# Side-chain swaps in an antibody Fv modelled against chloroplastic 30S ribosomal protein 3

The target was the chloroplastic 30S ribosomal protein 3 of Chrysochromulina, or possibly one domain of it. The site was a largely helical face with an adjoining loop, mixing charged, polar and aromatic side chains.

Target sequence: MKLELKILWSNNFLGLAIDQTSTKCRLPITSYYFWPKTEAWEQLKIELAFKPWIKDREKAHILNSAAEVMNFWRANRNSEPFKEVINHFPDVNIVKINT

Starting Fv: VH: QVQLVQSGAEVKKPGASVKVSCKASGYTDTDLSPSWVRQAPGQGLEWMGVILIDDFVRYAQKLQGRVTMTTDTSTSTAYMELRSLRSDDTAVYYCARQIFSPLDVWGQGTTVTVSS VL: DIQMTQSPSSLSASVGDRVTITCRASEDISKRLSWYQQKPGKAPKLLIYAVNRLQTGVPSRFSGSGSGTDFTLTISSLQPEDFATYYCQQGYPEYTFGQGTKLEIK

Predicted starting complex, target first:
Amino acid sequence: MKLELKILWSNNFLGLAIDQTSTKCRLPITSYYFWPKTEAWEQLKIELAFKPWIKDREKAHILNSAAEVMNFWRANRNSEPFKEVINHFPDVNIVKINT
Amino acid sequence: QVQLVQSGAEVKKPGASVKVSCKASGYTDTDLSPSWVRQAPGQGLEWMGVILIDDFVRYAQKLQGRVTMTTDTSTSTAYMELRSLRSDDTAVYYCARQIFSPLDVWGQGTTVTVSS
Amino acid sequence: DIQMTQSPSSLSASVGDRVTITCRASEDISKRLSWYQQKPGKAPKLLIYAVNRLQTGVPSRFSGSGSGTDFTLTISSLQPEDFATYYCQQGYPEYTFGQGTKLEIK
Repeated sequence: MKLELKILWSNNFLGLAIDQTSTKCRLPITSYYFWPKTEAWEQLKIELAFKPWIKDREKAHILNSAAEVMNFWRANRNSEPFKEVINHFPDVNIVKINT
Repeated sequence: QVQLVQSGAEVKKPGASVKVSCKASGYTDTDLSPSWVRQAPGQGLEWMGVILIDDFVRYAQKLQGRVTMTTDTSTSTAYMELRSLRSDDTAVYYCARQIFSPLDVWGQGTTVTVSS
Repeated sequence: DIQMTQSPSSLSASVGDRVTITCRASEDISKRLSWYQQKPGKAPKLLIYAVNRLQTGVPSRFSGSGSGTDFTLTISSLQPEDFATYYCQQGYPEYTFGQGTKLEIK
């Protein structure tokens, strides 16, 4: 049982969501939250707090990962090719959206 | 190019507190995302904590309750305060930028000596 | 906390040698592994992130590999300026460092 961070990457915003995955299934466990328009990190934290079967270490890891992507986006959204974005986070599901 | 410049060396007595500053300078279009690492004489690197996003701070469990990390975005300065100092807190204290999990830009280090 | 164990603790090698340093995590850290170089009296310098990605300005003789719990740093042809201590760091929640590997040039 593992958590997967999902990212919608745009020059103007990020969409963030978390799935719980296994070899047999994928369960969306949060909605998408869009940053910086909303407090997405806090919203993800609140949703994870309602999931007591998820280990605290996994919650900490996925929330740290979300913060790292958010920091990376803020620093590099206008200057890095998308291929390099994926290379920095090979274990995060990042999809570019052009809007 | 971003540079991190830290405050000068400090000598403290056991039981005192120390507050180290870390100022970002040069071109920057990013928020400061400070992580703090210390190194006792002749020892390895010890991660102390990080401010990952806005108000989210994570501290090393060993230091929880004795350390406070803050930023002042108006001056591009990060602060690390360590309280209730002990002799084994003698170390070089580094600030570093953590945009993603690695620490890509490091300050020059601040020597803190705790002696009775 | 996730413990990071480096081996060897110290190593002597000659210029031109191929050097391999290993790092083992007590738990699966996926690809959240970085390598640093530190010379005496200096701050550490990032060499490699995400297991195998070279930081800008790092010579191509440095490479990284591994996944999960077992990782390696390789210097394909050792140079005099590579004399230093090397650290791994996990990026899976606690950001802990390995204890370091001191590389001495004969």

All structures and binding outcomes here are computational predictions from a model, not experimental measurements. Numbering runs sequentially along each chain, without an antibody numbering scheme. Binder residues are marked heavy-chain or light-chain, and their contact partners belong to the target. Each candidate was made from and compared with the reference, the best design so far, and its swaps were kept only if it became the new reference.

## Heavy-chain S101T with light-chain E27L, Y49L and G91P

Heavy-chain S101 grazed target E68. Light-chain E27 formed a salt bridge with R57, Y49 packed against and hydrogen-bonded to H88, and G91 lay at the edge of H61 and E68.

The model rated this candidate much less likely to bind. It found no reliable pose, so new contacts could not be assigned. Losing the charge pair and the aromatic ring may have contributed, as may proline's rigid backbone.

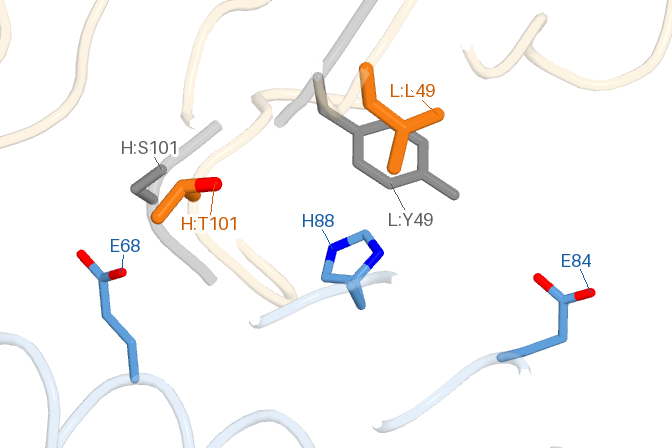
Light-chain Y49L and heavy-chain S101T near target E68, E84 and H88, with old side chains gray, new ones orange and target residues blue. Here and below, any dashes link polar atoms that lie close in one sampled model; some don't hold up in repeat predictions, and the text doesn't count them.

## Heavy-chain L52A, F56L and I99N with light-chain S30E

Heavy-chain L52 rested on N64 and made a backbone hydrogen bond to N71, F56 lay against W41, and I99 covered F72 and A75. Light-chain S30 brushed D91.

Binding became far less likely, by the model, and the pose was again uncertain. The heavy-chain swaps all reduced hydrophobic surface, and the glutamate may have faced the acidic D91, but these effects could not be separated.

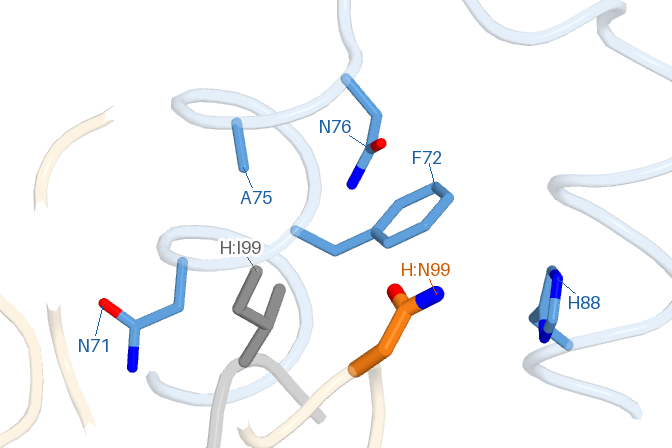
Heavy-chain I99N beside target N71, F72, A75, N76 and H88.

## Heavy-chain L32Y, F56Y and I99Y with light-chain S30R

Heavy-chain L32 had no stable contact, F56 packed on W41, and I99 met F72 and A75. Light-chain S30 only skimmed D91.

This candidate was more likely to bind, by the model, and became the reference. Heavy-chain Y56 kept W41, reached L63 and N64, and hydrogen-bonded to N64. Heavy-chain Y99 retained F72 and hydrogen-bonded to N76, while Y32 made no lasting contact. Light-chain R30 formed a salt bridge with E58, though it also lay against the like-charged K2. Tyrosine can add a polar bond while preserving packing, which plausibly helped, but no swap could be credited alone.

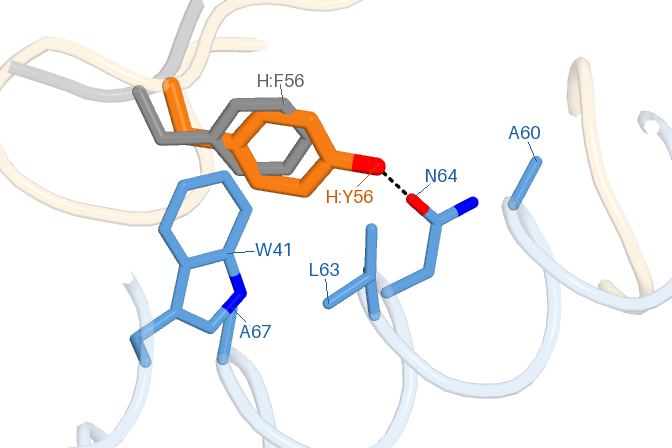
Heavy-chain F56Y among target W41, A60, L63, N64 and A67.

## Light-chain Y92H

In CDR-L3, light-chain Y92 lay across R57 and H61 and hydrogen-bonded to E58.

Histidine left the design less likely to bind in the model. It packed against and hydrogen-bonded to H61 but lost R57 and E58. The shorter side chain probably could not span the same patch.

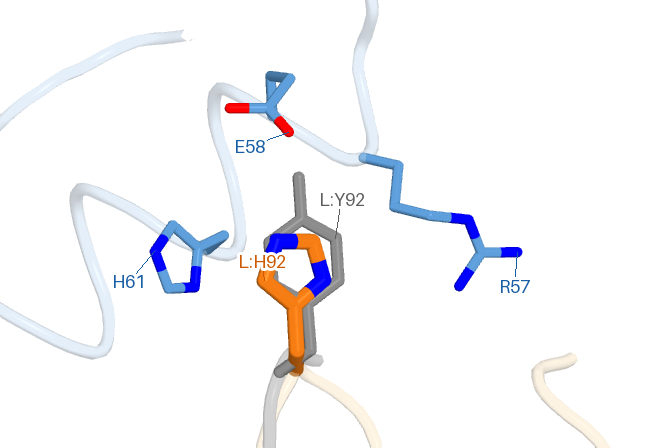
Light-chain Y92H with target R57, E58 and H61.

## Heavy-chain R58N

Heavy-chain R58, in CDR-H2, made only glancing contact with A60 and N64 in the reference.

The model judged the asparagine candidate more likely to bind, and it became the reference. The new residue merely brushed N64. Heavy-chain F100 gained a backbone hydrogen bond to E68, while heavy-chain Y56 lost its packing on L63 and N64. Removing a long, unpaired charge may have let the loops settle, but the contacts gave no clear explanation.

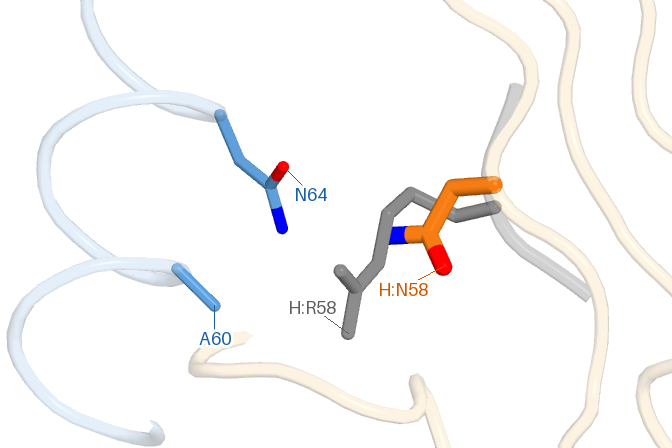
Heavy-chain R58N near target A60 and N64.

## Heavy-chain S33I, Y99L and F100K with light-chain R30N

Heavy-chain S33 hydrogen-bonded to E68 and N71, and Y99 now rested on F72, E84 and H88. Heavy-chain F100 sat among F72, E84, V85, H88 and F89, with its backbone bonded to E68. Light-chain R30 touched K2 and H61 and paired with E58.

Together, the swaps made binding much less likely, by the model. Heavy-chain I33 lost the serine's bonds, L99 made only a backbone bond to N76, and K100 turned toward E80, forming a salt bridge there and a backbone bond to H88. Light-chain N30 lost E58. The new bonds apparently could not offset these losses and the vacated aromatic patch.

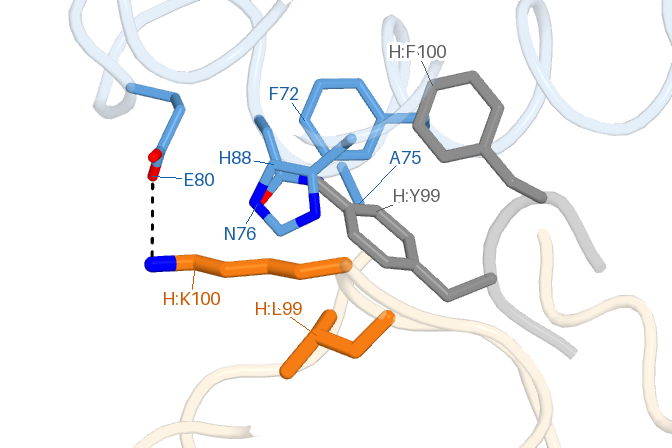
Heavy-chain F100K and Y99L near target F72, N76, E80 and H88, with the old binder laid onto the new pose.

## Light-chain P93V

Light-chain P93 packed against R57 and A60.

The modelled likelihood of binding was essentially unchanged, and the reference kept proline. Valine held R57 but lost A60, and the adjacent light-chain Y92 gained a backbone bond to H61. A compact nonpolar side chain seemed sufficient here.

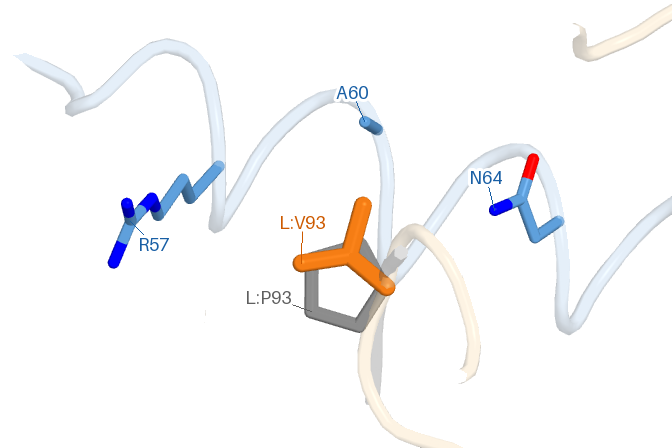
Light-chain P93V beside target R57, A60 and N64.

## Heavy-chain S33R and S101L with light-chain R32H and Y49Q

Heavy-chain S33 bonded to E68 and N71, and S101 grazed F89. Light-chain R32 hydrogen-bonded to S65, packed on F89 and formed a salt bridge with D91, while Y49 lay on N87 and H88.

The candidate was far less likely to bind, according to the model. Heavy-chain R33 rested on N71 close to the like-charged R74, and light-chain H32 touched only H61. Neither heavy-chain L101 nor light-chain Q49 held a contact, and heavy-chain F100 lost F72, E84 and V85. Repulsion, the broken salt bridge and poorer packing may all have contributed.

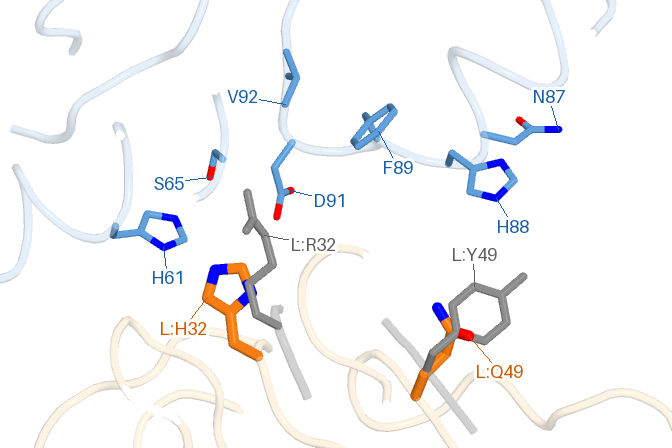
Light-chain R32H and Y49Q with target H61, S65, N87, H88, F89 and D91.

## Light-chain Y92E

The ring of light-chain Y92 covered R57, E58 and H61, and the residue hydrogen-bonded to E58.

With glutamate, the model found binding much less likely. Like histidine, it engaged H61 and gave up R57 and E58, but it also placed a negative charge near D91. That repulsion could explain the larger penalty.

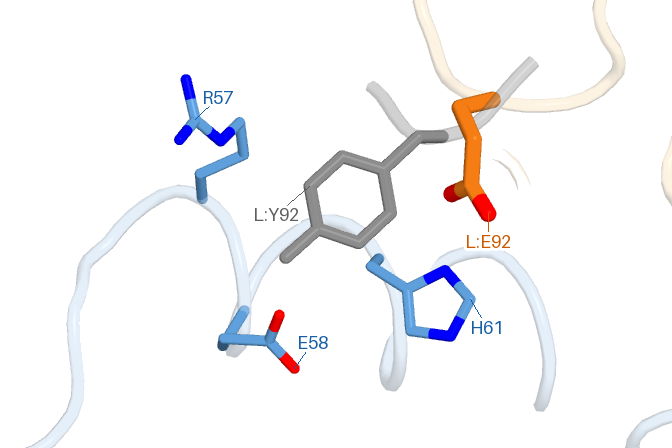
Light-chain Y92E with target R57, E58 and H61.

## Heavy-chain S101P

Heavy-chain S101, in CDR-H3, had only marginal contact with F89.

This swap alone made the design far less likely to bind, by the model. Proline held no target contact. Nearby, heavy-chain Q98 lost its hydrogen bond to E68 and Y99 left H88, while heavy-chain L52 lost its backbone bond to N71. The position probably mattered through loop shape, which proline restricts.

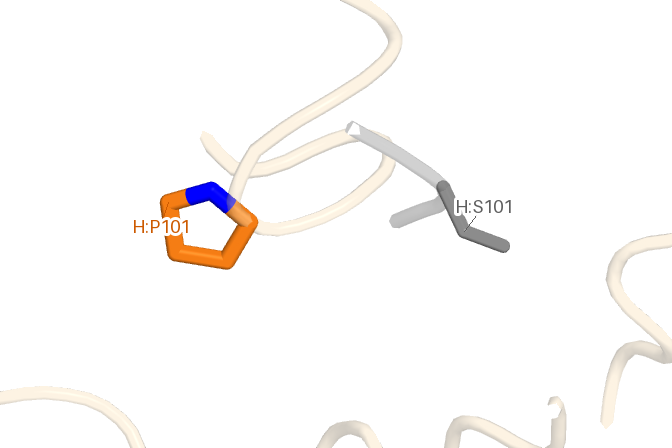
Heavy-chain S101P, with the old binder laid onto the new pose and no target residue close enough to draw.

## Heavy-chain D31Q, S33K and F100I with light-chain Y95N

Heavy-chain D31 skirted N71 and A75, S33 bonded to E68 and N71, and F100 occupied the patch around F72, V85 and F89. Light-chain Y95 hydrogen-bonded to N64.

The predicted chance of binding fell steeply. Heavy-chain Q31 gained a hydrogen bond to R74, but heavy-chain K33 and light-chain N95 had no stable partners. Heavy-chain I100 touched E68, H88 and F89 while missing F72, E84 and V85. The added bond probably did not make up for the lost bonds and packing.

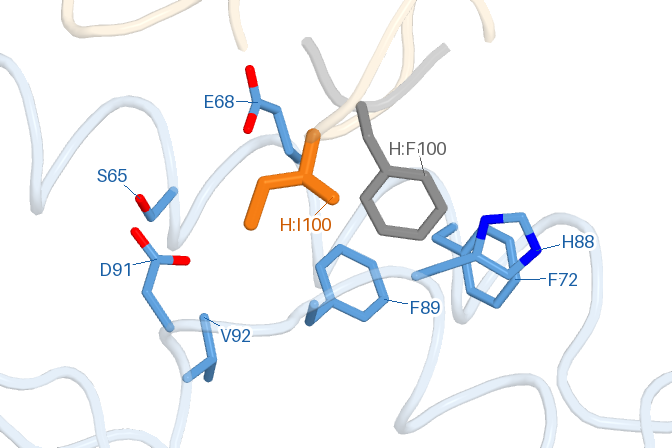
Heavy-chain F100I among target E68, F72, H88 and F89.

## Light-chain E27R

Light-chain E27, in CDR-L1, formed a salt bridge with R57.

Reversing the charge gave a candidate the model considered much less likely to bind. The arginine sat near R57, the pose shifted, and heavy-chain Q98 and F100 lost their bonds to E68. Turning attraction into repulsion apparently disturbed distant parts of the interface.

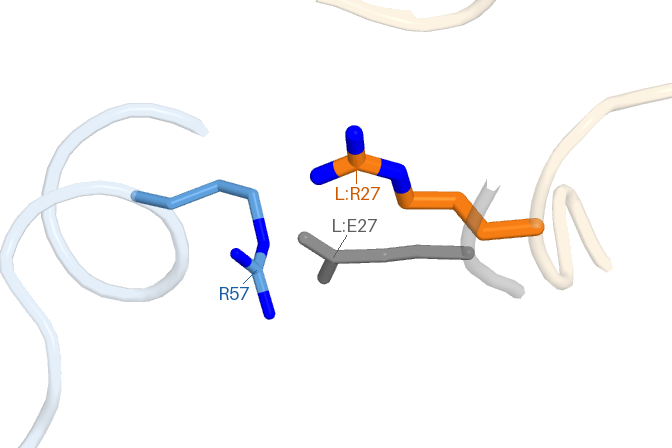
Light-chain E27R next to target R57.

## Light-chain Y49S

Light-chain Y49, a framework residue, packed on N87 and H88.

By the model, the serine candidate was less likely to bind. Serine made no steady contact, light-chain R53 lost its hydrogen bond to N87, and heavy-chain P102 left H88. The large ring probably both covered this edge of the site and supported nearby residues.

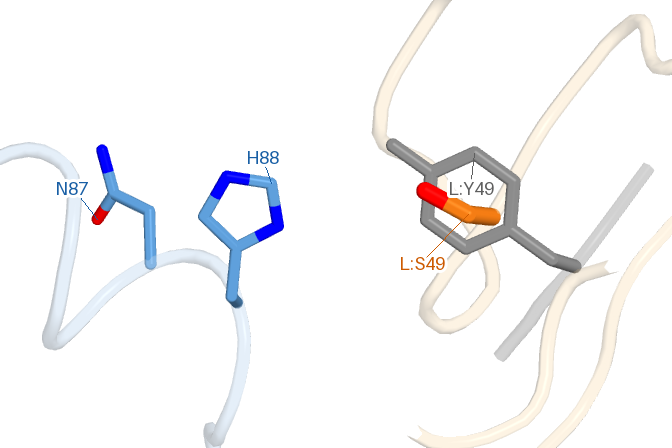
Light-chain Y49S near target N87 and H88.

## Heavy-chain Y56W, Y99K and S101R with light-chain E94K

Heavy-chain Y56 packed on W41 and bonded to N64, Y99 covered F72, E84 and H88, and S101 brushed F89. Light-chain E94 formed a salt bridge with R57.

The model rated this combination far less likely to bind. Heavy-chain R101 gained salt bridges to E68 and D91, but W56 kept only W41, K99 kept only F72, and light-chain K94 lost R57. Heavy-chain Q98 and F100 also lost their bonds to E68, suggesting that the new charge pairs came at the expense of existing interactions.

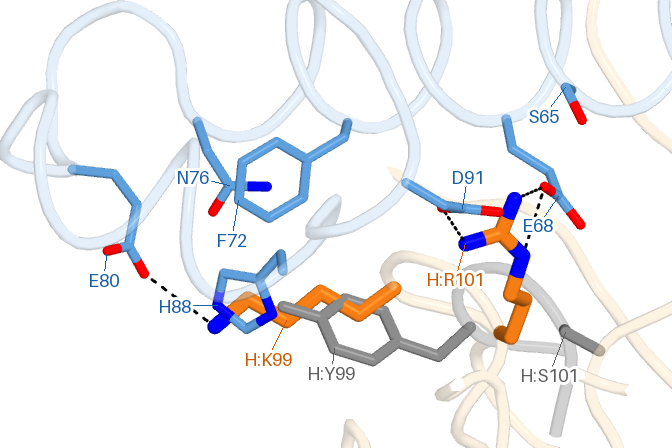
Heavy-chain Y99K and S101R with target E68, F72, H88 and D91.

## Heavy-chain S101A and P102E with light-chain R32L and Y95R

Heavy-chain S101 grazed F89, and P102 rested on H88. Light-chain R32 engaged S65, F89 and D91, and Y95 bonded to N64.

Binding was again much less likely in the model. Light-chain R95 paired with E68, but L32 touched only P90. Heavy-chain E102 barely reached H88, and A101 held no contact. Losing the D91 salt bridge and the H88 packing were plausible causes, though neither was tested alone.

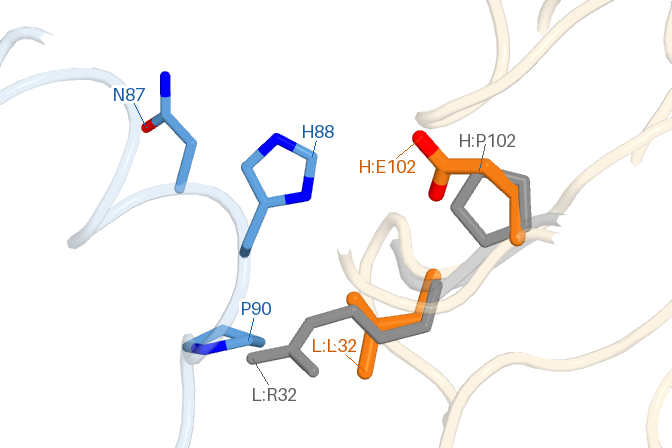
Light-chain R32L and heavy-chain P102E near target N87, H88 and P90, with the old binder laid onto the new pose.

## Heavy-chain F100Y

Heavy-chain F100 nestled among F72, E84, V85, H88 and F89, with a backbone bond to E68.

Adding a hydroxyl left the design far less likely to bind, by the model. Tyrosine retained only H88 and F89, and the flanking heavy-chain Y99 and P102 lost H88. The pocket seemed to require a closely fitting nonpolar ring, consistent with the packing lost by lysine and isoleucine.

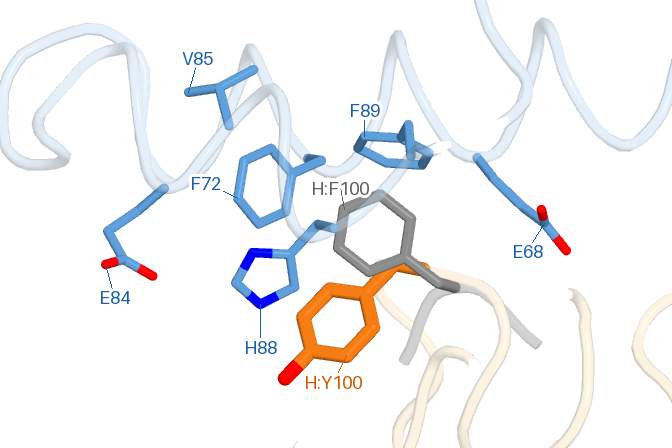
Heavy-chain F100Y among target E68, F72, E84, V85, H88 and F89.

## The final design and what the target favors

The best design overall was the heavy-chain R58N candidate, which also carried heavy-chain L32Y, F56Y and I99Y and light-chain S30R. The model rated it far more likely to bind than the starting Fv and was confident of its interface.

Final Fv: VH: QVQLVQSGAEVKKPGASVKVSCKASGYTDTDYSPSWVRQAPGQGLEWMGVILIDDYVNYAQKLQGRVTMTTDTSTSTAYMELRSLRSDDTAVYYCARQYFSPLDVWGQGTTVTVSS VL: DIQMTQSPSSLSASVGDRVTITCRASEDIRKRLSWYQQKPGKAPKLLIYAVNRLQTGVPSRFSGSGSGTDFTLTISSLQPEDFATYYCQQGYPEYTFGQGTKLEIK

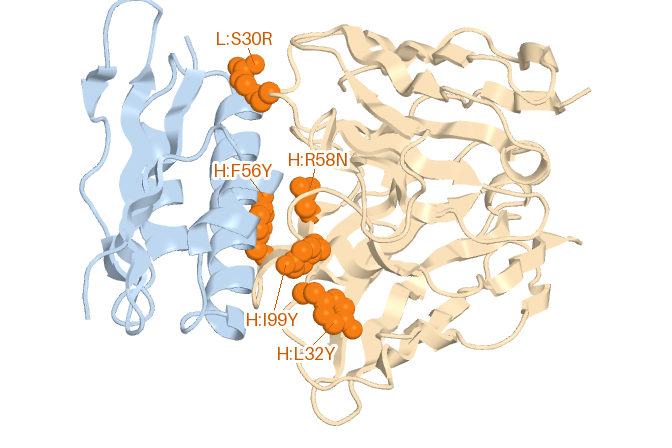
The final complex, with the target pale blue, the binder pale orange and side chains that differ from the start as orange spheres.

The predictions favored aromatic cover for the F72, V85, H88 and F89 patch, with phenylalanine at heavy-chain 100 and tyrosine at light-chain 49. They also favored tyrosine at light-chain 92 to span R57, E58 and H61, and an acidic light-chain 27 opposite R57. Asparagine was preferred to arginine at heavy-chain 58, and light-chain 93 accepted proline or valine.

Other preferences rested on combined swaps and were less certain. These were tyrosines at heavy-chain 56 and 99, a small hydrogen-bonding residue at heavy-chain 33 for E68 and N71, and tyrosine at light-chain 95 for N64. The same applied to arginines at light-chain 30 and 32 facing E58 and D91, and glutamate at light-chain 94 facing R57.

The predictions disfavored positive charge beside R57, negative charge near D91, smaller replacements for the interface aromatics, a hydroxyl on the heavy-chain 100 ring, and proline at heavy-chain 101. New salt bridges did not rescue candidates that gave up established packing and hydrogen bonds.